Nanobody variants against an Hsp90 ATPase activator homologue

Our target was the Activator of Hsp90 ATPase homologue 1/2-like C-terminal domain-containing protein.

Target sequence: MTQPVLIRAAKPETFTVERDYDHPVSLVFWAFTDLEAKQMWYGGKPKWEVTHHTLDLTVGGWEKWRGRPHGDAPWMTNDGFYLDILPDERIIHQYTMTMDGKLFTVSQQVLEFASKGQGSHIRLTEQILFIDGVDHLEDRISGTQGMLDSLNAHLDTLPEKQK

Starting nanobody, numbered sequentially along the chain: EVQLVESGGGLVQPGGSLRLSCAASGFTFDVRDMSWVRQAPGKGLEWIGRIGLWGTASYNPSLESLVTISRDNSKNTLYLQMNSLRAEDTATYYCARNSIIFSISIEDLDYWGQGTTVTVSS

Predicted starting complex, target first:
Amino acid sequence: MTQPVLIRAAKPETFTVERDYDHPVSLVFWAFTDLEAKQMWYGGKPKWEVTHHTLDLTVGGWEKWRGRPHGDAPWMTNDGFYLDILPDERIIHQYTMTMDGKLFTVSQQVLEFASKGQGSHIRLTEQILFIDGVDHLEDRISGTQGMLDSLNAHLDTLPEKQK
Amino acid sequence: EVQLVESGGGLVQPGGSLRLSCAASGFTFDVRDMSWVRQAPGKGLEWIGRIGLWGTASYNPSLESLVTISRDNSKNTLYLQMNSLRAEDTATYYCARNSIIFSISIEDLDYWGQGTTVTVSS
């Protein structure tokens, strides 16, 4: 007897991604928390089309984002709210993602920041529900890794006076 | 104009290997999921797999042990490595562009190459 296949499903997963940066922890934390800074590297920039991005860095405040990878793609949202903010140390937020208004991700994420020599270390931990099989764990991990690599590349381009 | 051109097909003995290439032009390659599909003589289309923007691939479970999909975004090129080929792997192999990221559905493939033929025979 085969097991029934659920048409509507919530698939729980947990993953952790870590990165070292050649930049001080305060600069890395700023890049996640200053809207103009974040807009330079986050959400598939420069190639993705991003039409909305706001960020209210307070507990209970919202970050809202809307974009797509190309002109034929459905619109995606990534909307979350902050649960905990410890400057230069930790950010906890919960978020959802939609594609054409249909929910496909429910997640909570912890970002941990630490000094490591003259640079810094980030650990991103996520508990995630994949809704109805739209996204997959392997794609989410590689996208997250790509995003964090884009941050390091962006920080390397900043003028000395900003650092 | 979007163009996808497959190459690398041909005759191979059972147990052999082939690497197929797909040269892409006319669109921004590195923001698109890409897919491979095959069609054996007299059969329907069979989805092989897709590869995401950052190089993670998803495969048809029945083919997962036989194939590896990779991409080189600097060359706008998609690859299909096939190993331990069998007579039933004889097919025309198509490169295709996904209209929707993450999708594993053939219905979400909006541009297709003309295909390259692989024949597995003694």

All the structures and binding outcomes here were predicted by computation, and none came from an assay.

We begin with R32Y, in the binder's CDR1, which raised predicted affinity greatly. The arginine had formed a salt bridge with target D72 while lying against target H70 and hydrogen bonding to it. Tyrosine kept those H70 contacts and traded the salt bridge for a hydrogen bond to D72. A rigid ring with a polar tip apparently suited this target loop better than a flexible, charged chain. This variant became the parent, the design on which further edits were made.

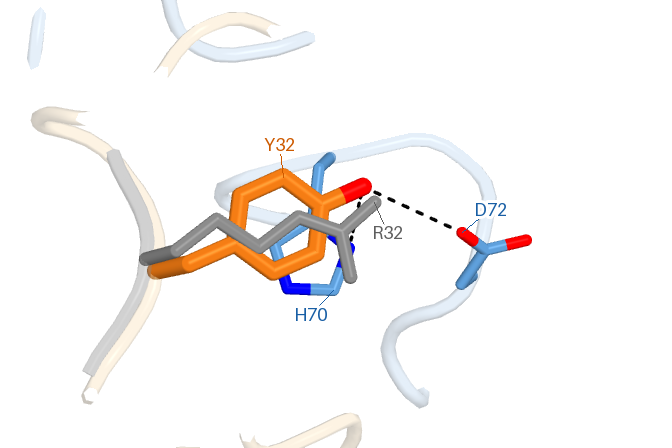
R32Y beside target H70 and D72, with the old side chain gray, the new one orange and target residues blue. Here and below, any dashes link polar atoms that lie close in one sampled model; some don't hold up in repeat predictions, and the text doesn't count them.

The second trial combined D30T, T56I, S58I and I104F, and was predicted to be strongly deleterious. In the parent, binder D30 had paired with target K47, and binder T56 had rested on target E138 and hydrogen bonded to S142. The other edited residues had only grazed the target. No reliable pose emerged, so lost polar contacts were a plausible cause, but no single edit could be blamed.

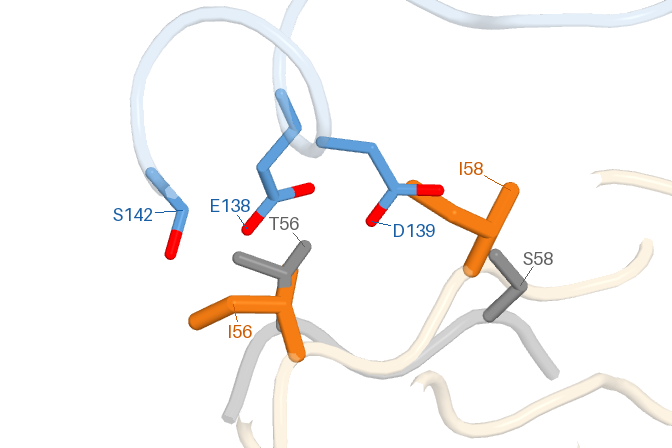
T56I and S58I with target E138, D139 and S142.

With N98T, in CDR3, predicted affinity fell. Both side chains only brushed target H70. Elsewhere, binder S99 settled against target D72, and binder N60 lost a hydrogen bond to target T2 that had appeared with R32Y. These shifts offered no clear explanation.

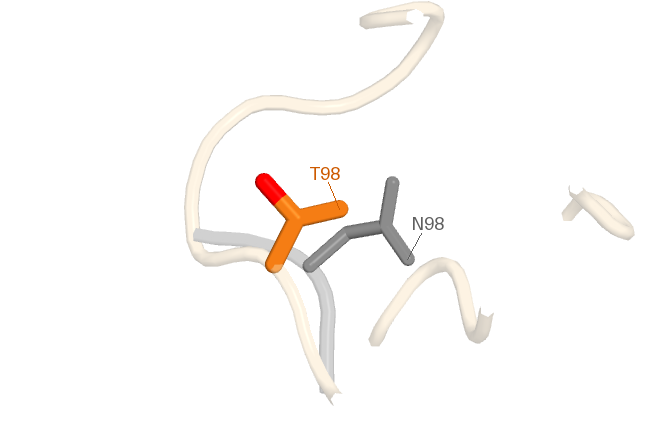
N98T in the binder's CDR3.

Next came F102V, which was expected to give a much weaker binder. This CDR3 phenylalanine had nestled against target M99, V134, D135 and D139, and the valine variant could not be placed with confidence. Valine is also hydrophobic, but it was probably too short to cover the methionine and valine that the ring had reached.

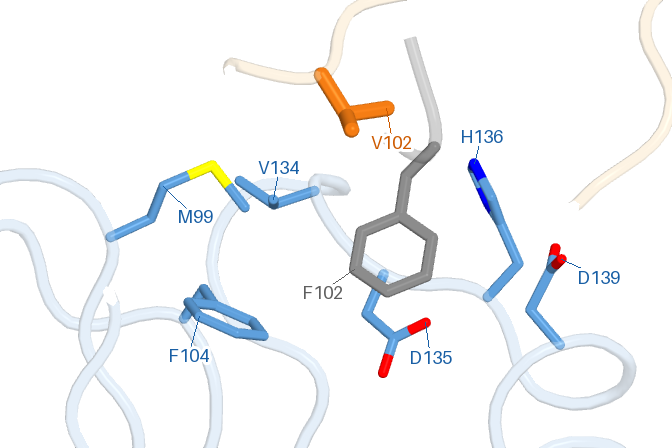
F102V laid onto the parent's pose, with target M99, F104, V134, D135, H136 and D139.

Back in CDR1, D30Q was predicted to be deleterious. Glutamine still lay against target K47 but, being uncharged, could not keep the salt bridge. Binder V31 also lost touch with K47, and binder N60 with target T2. The negative charge seemed to help hold CDR1 against the lysine.

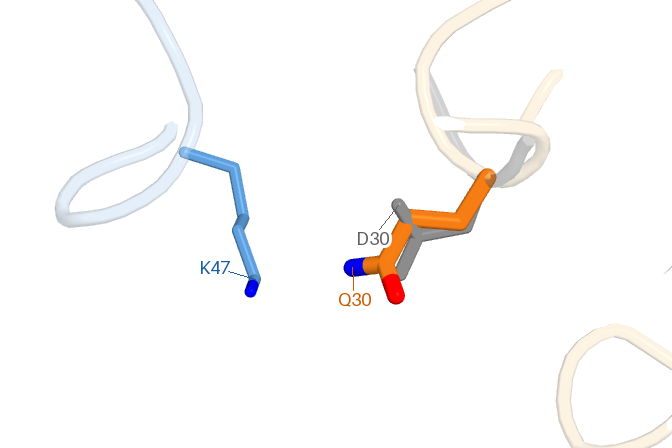
D30Q beside target K47.

The sixth trial, N98Y, lowered predicted affinity. Like asparagine, tyrosine scarcely reached target H70. Binder W54 gained contact with target G146 and binder F102 with target F104, while the bond from binder N60 to target T2 disappeared. Since both a small and a large replacement fared worse, asparagine may have supported the shape of CDR3, though the contacts did not establish that.

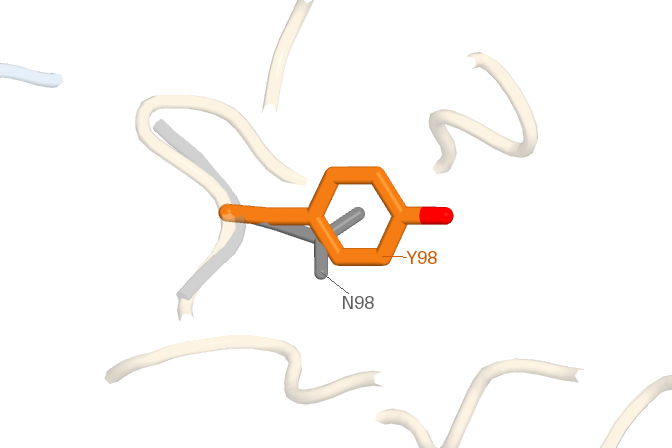
N98Y in the binder's CDR3.

Predicted affinity fell steeply with V31D. This CDR1 valine had been tucked among target K47, P69 and H70, and the variant had no dependable pose. You might expect an aspartate to welcome a nearby lysine, but here it probably removed nonpolar packing and put a charge where it would be partly buried.

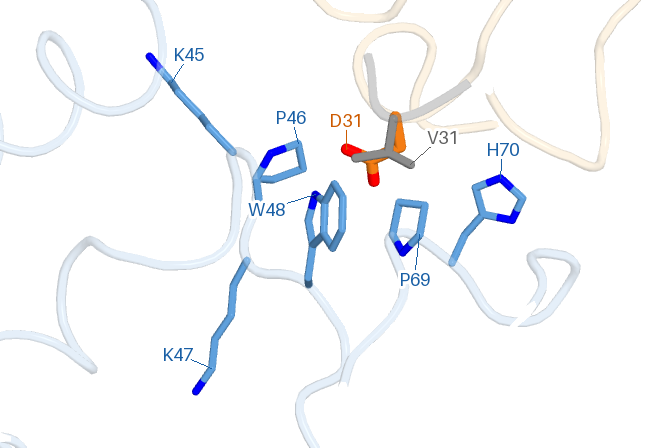
V31D among target K47, W48, P69 and H70.

Then came I101P, in CDR3, which was predicted to be beneficial. Isoleucine had touched target P69 and M76, whereas proline met P69, A73 and M99. Its neighbor, binder F102, gained contact with target F104 and a backbone hydrogen bond to target H136, and binder W54 reached target G146. Proline restricts the backbone, so it may have held the loop in a better fitting shape. The bond from binder N60 to target T2 was lost here too, suggesting that it was dispensable. I101P joined R32Y in the parent.

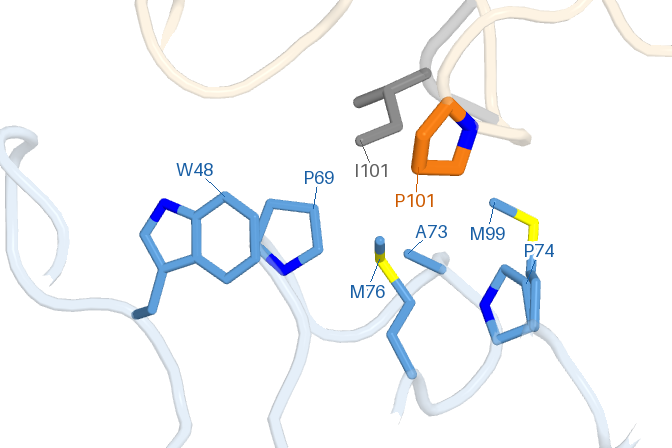
I101P with target P69, A73, P74, M76 and M99.

In CDR2, W54Y was predicted to be neutral, and the parent kept its tryptophan. Either ring lay across target S142, G143 and G146. Glycines leave an open, flat patch on a helix, and this one seemed to accept both aromatic side chains.

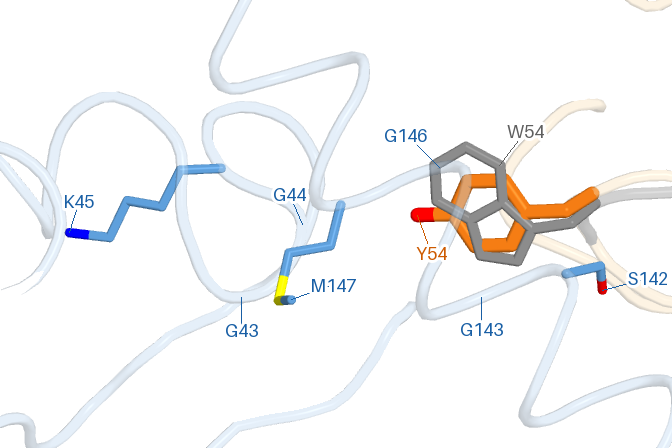
W54Y with target S142, G143, G146 and M147.

The tenth trial, Y32E, was expected to give a far weaker binder. Tyrosine had hydrogen bonded to target H70 and D72, and no convincing pose was found with glutamate. The likely reasons were the loss of the ring against H70 and repulsion from D72, a residue that both arginine and tyrosine had engaged.

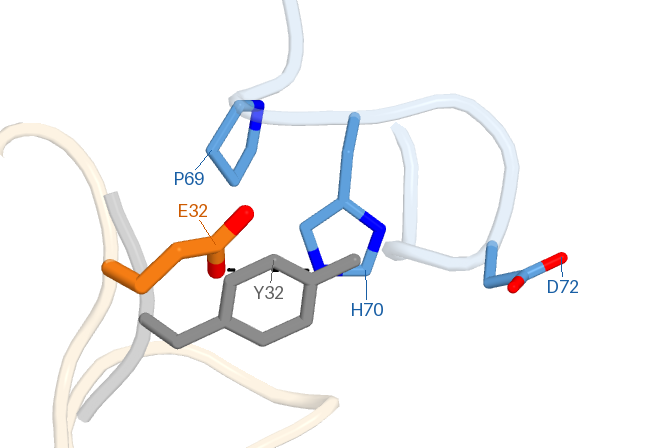
Y32E with target P69, H70 and D72.

When D30Y, S99D, I100V and F102L were made together, predicted affinity dropped sharply. In this parent, binder D30 had no stable contact and S99 only skimmed the target loop around D72. Binder I100 leaned on target P74, while F102 lay against target M76, M99, F104, V134 and D135. The variant's pose was uncertain. Losing the phenylalanine ring was a reasonable suspect, given F102V, but this trial did not isolate it.

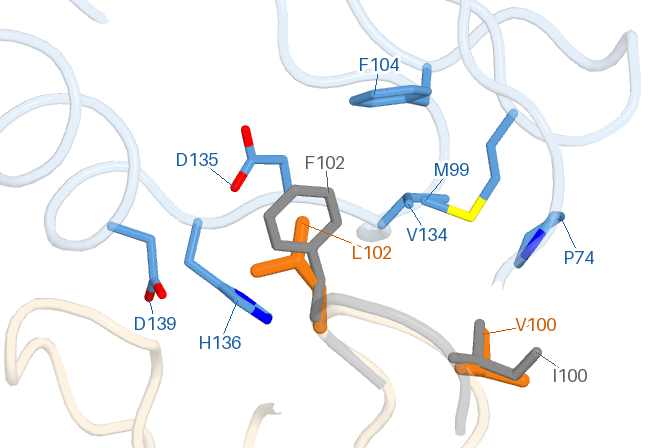
F102L and I100V laid onto the parent's pose, with target P74, M99, F104, V134 and D135.

The combination of D30Y, R50K, S99L and I100D was also predicted to be highly deleterious, with no trustworthy pose. Binder R50 had formed a salt bridge with target D139, and lysine might not have reproduced its geometry. I100D put a charge where a hydrophobic side chain had met target P74. Either could have hurt, as could the accompanying edits.

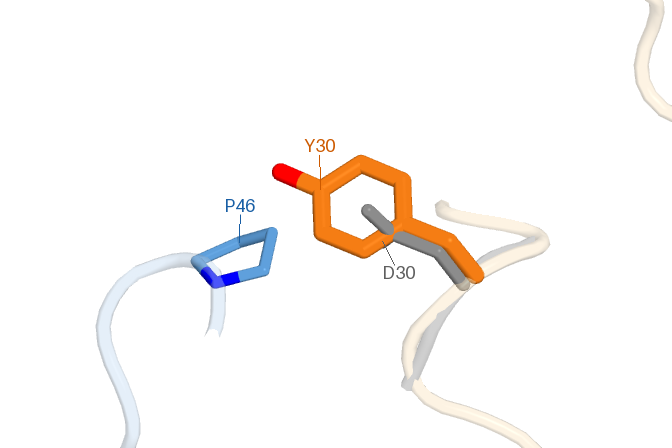
D30Y laid onto the parent's pose, near target P46.

T56Y, in CDR2, left predicted affinity about where it was and was not carried forward. Threonine had hydrogen bonded to target S142 and the backbone of E138. Tyrosine gave up those bonds but stayed against E138 and D139, and binder F102 lost its backbone bond to target H136. Perhaps the ring's broader surface made up the difference.

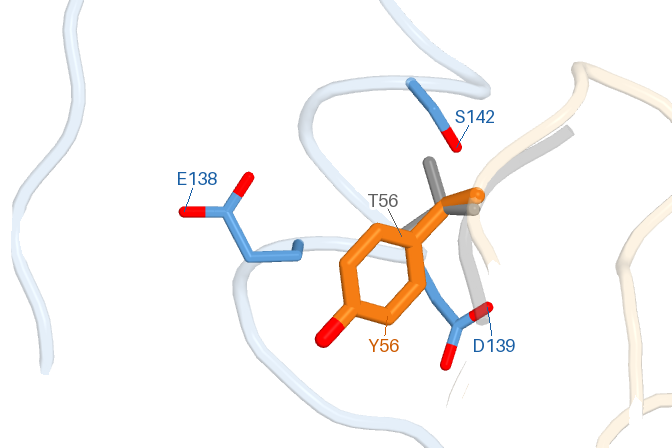
T56Y with target E138, D139 and S142.

The fourteenth trial combined G52N, T56H, S99W and I104D, and predicted affinity rose. In the binder's CDR2, G52 had hardly reached target D139, whereas N52 hydrogen bonded to D139 and S142. Binder H56 kept contact with target E138 but lost threonine's hydrogen bonds, so target S142 had in effect changed partners. In CDR3, W99 pressed against target D72 where serine had made only glancing contact, and D104, like the isoleucine, stayed at the fringe of target H136. The new bonds and added packing were plausible contributors, but their effects could not be separated. All four edits entered the parent.

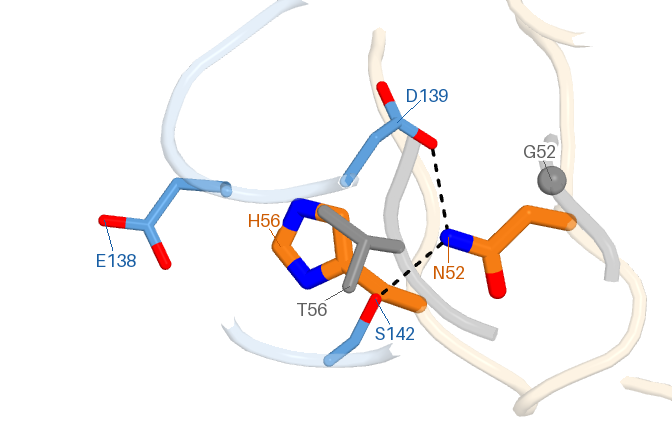
T56H and G52N with target E138, D139 and S142.

E107S, in CDR3, was predicted to be neutral and was not kept. Neither glutamate nor serine made lasting contact with the target, which probably explained the indifference.

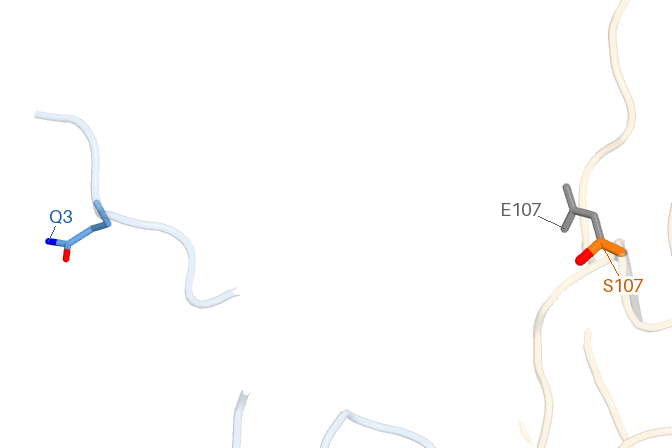
E107S with target Q3.

The best design of the series therefore carried R32Y, G52N, T56H, S99W, I101P and I104D. Its interface was modelled with confidence, and it was expected to be a far stronger binder than the starting nanobody.

Final sequence: EVQLVESGGGLVQPGGSLRLSCAASGFTFDVYDMSWVRQAPGKGLEWIGRINLWGHASYNPSLESLVTISRDNSKNTLYLQMNSLRAEDTATYYCARNWIPFSDSIEDLDYWGQGTTVTVSS

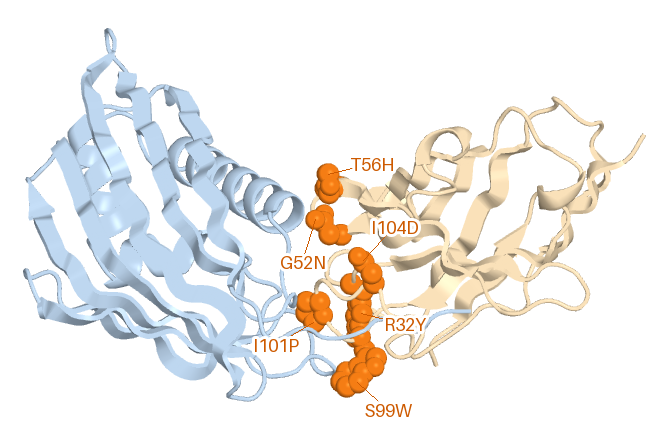
The whole final complex, with the target pale blue, the binder pale orange and side chains that differ from the start as orange spheres.

So what did this target want from a binder? In CDR1, the predictions favored an acidic residue at 30 for target K47, a compact hydrophobic one at 31, and tyrosine at 32 for target H70 and D72. In CDR2, facing the target helix, they favored keeping R50 opposite D139 and an aromatic ring at 54 over the glycines. In CDR3, they favored asparagine at 98, proline at 101 and phenylalanine at 102 against the hydrophobic patch of target M99, F104 and V134. The best design also retained binder R97 paired with target D72 and binder I100 on target P74. A hydrogen bonding asparagine at 52 and a tryptophan at 99 were supported only as part of a group, while positions 56 and 107 allowed some variation.

The predictions argued against acidic side chains at binder positions 31 and 32, against removing the charge at 30, and against shrinking the side chain at 102. They also counseled care at position 98, where both replacements lowered predicted affinity even though the side chain hardly met the target.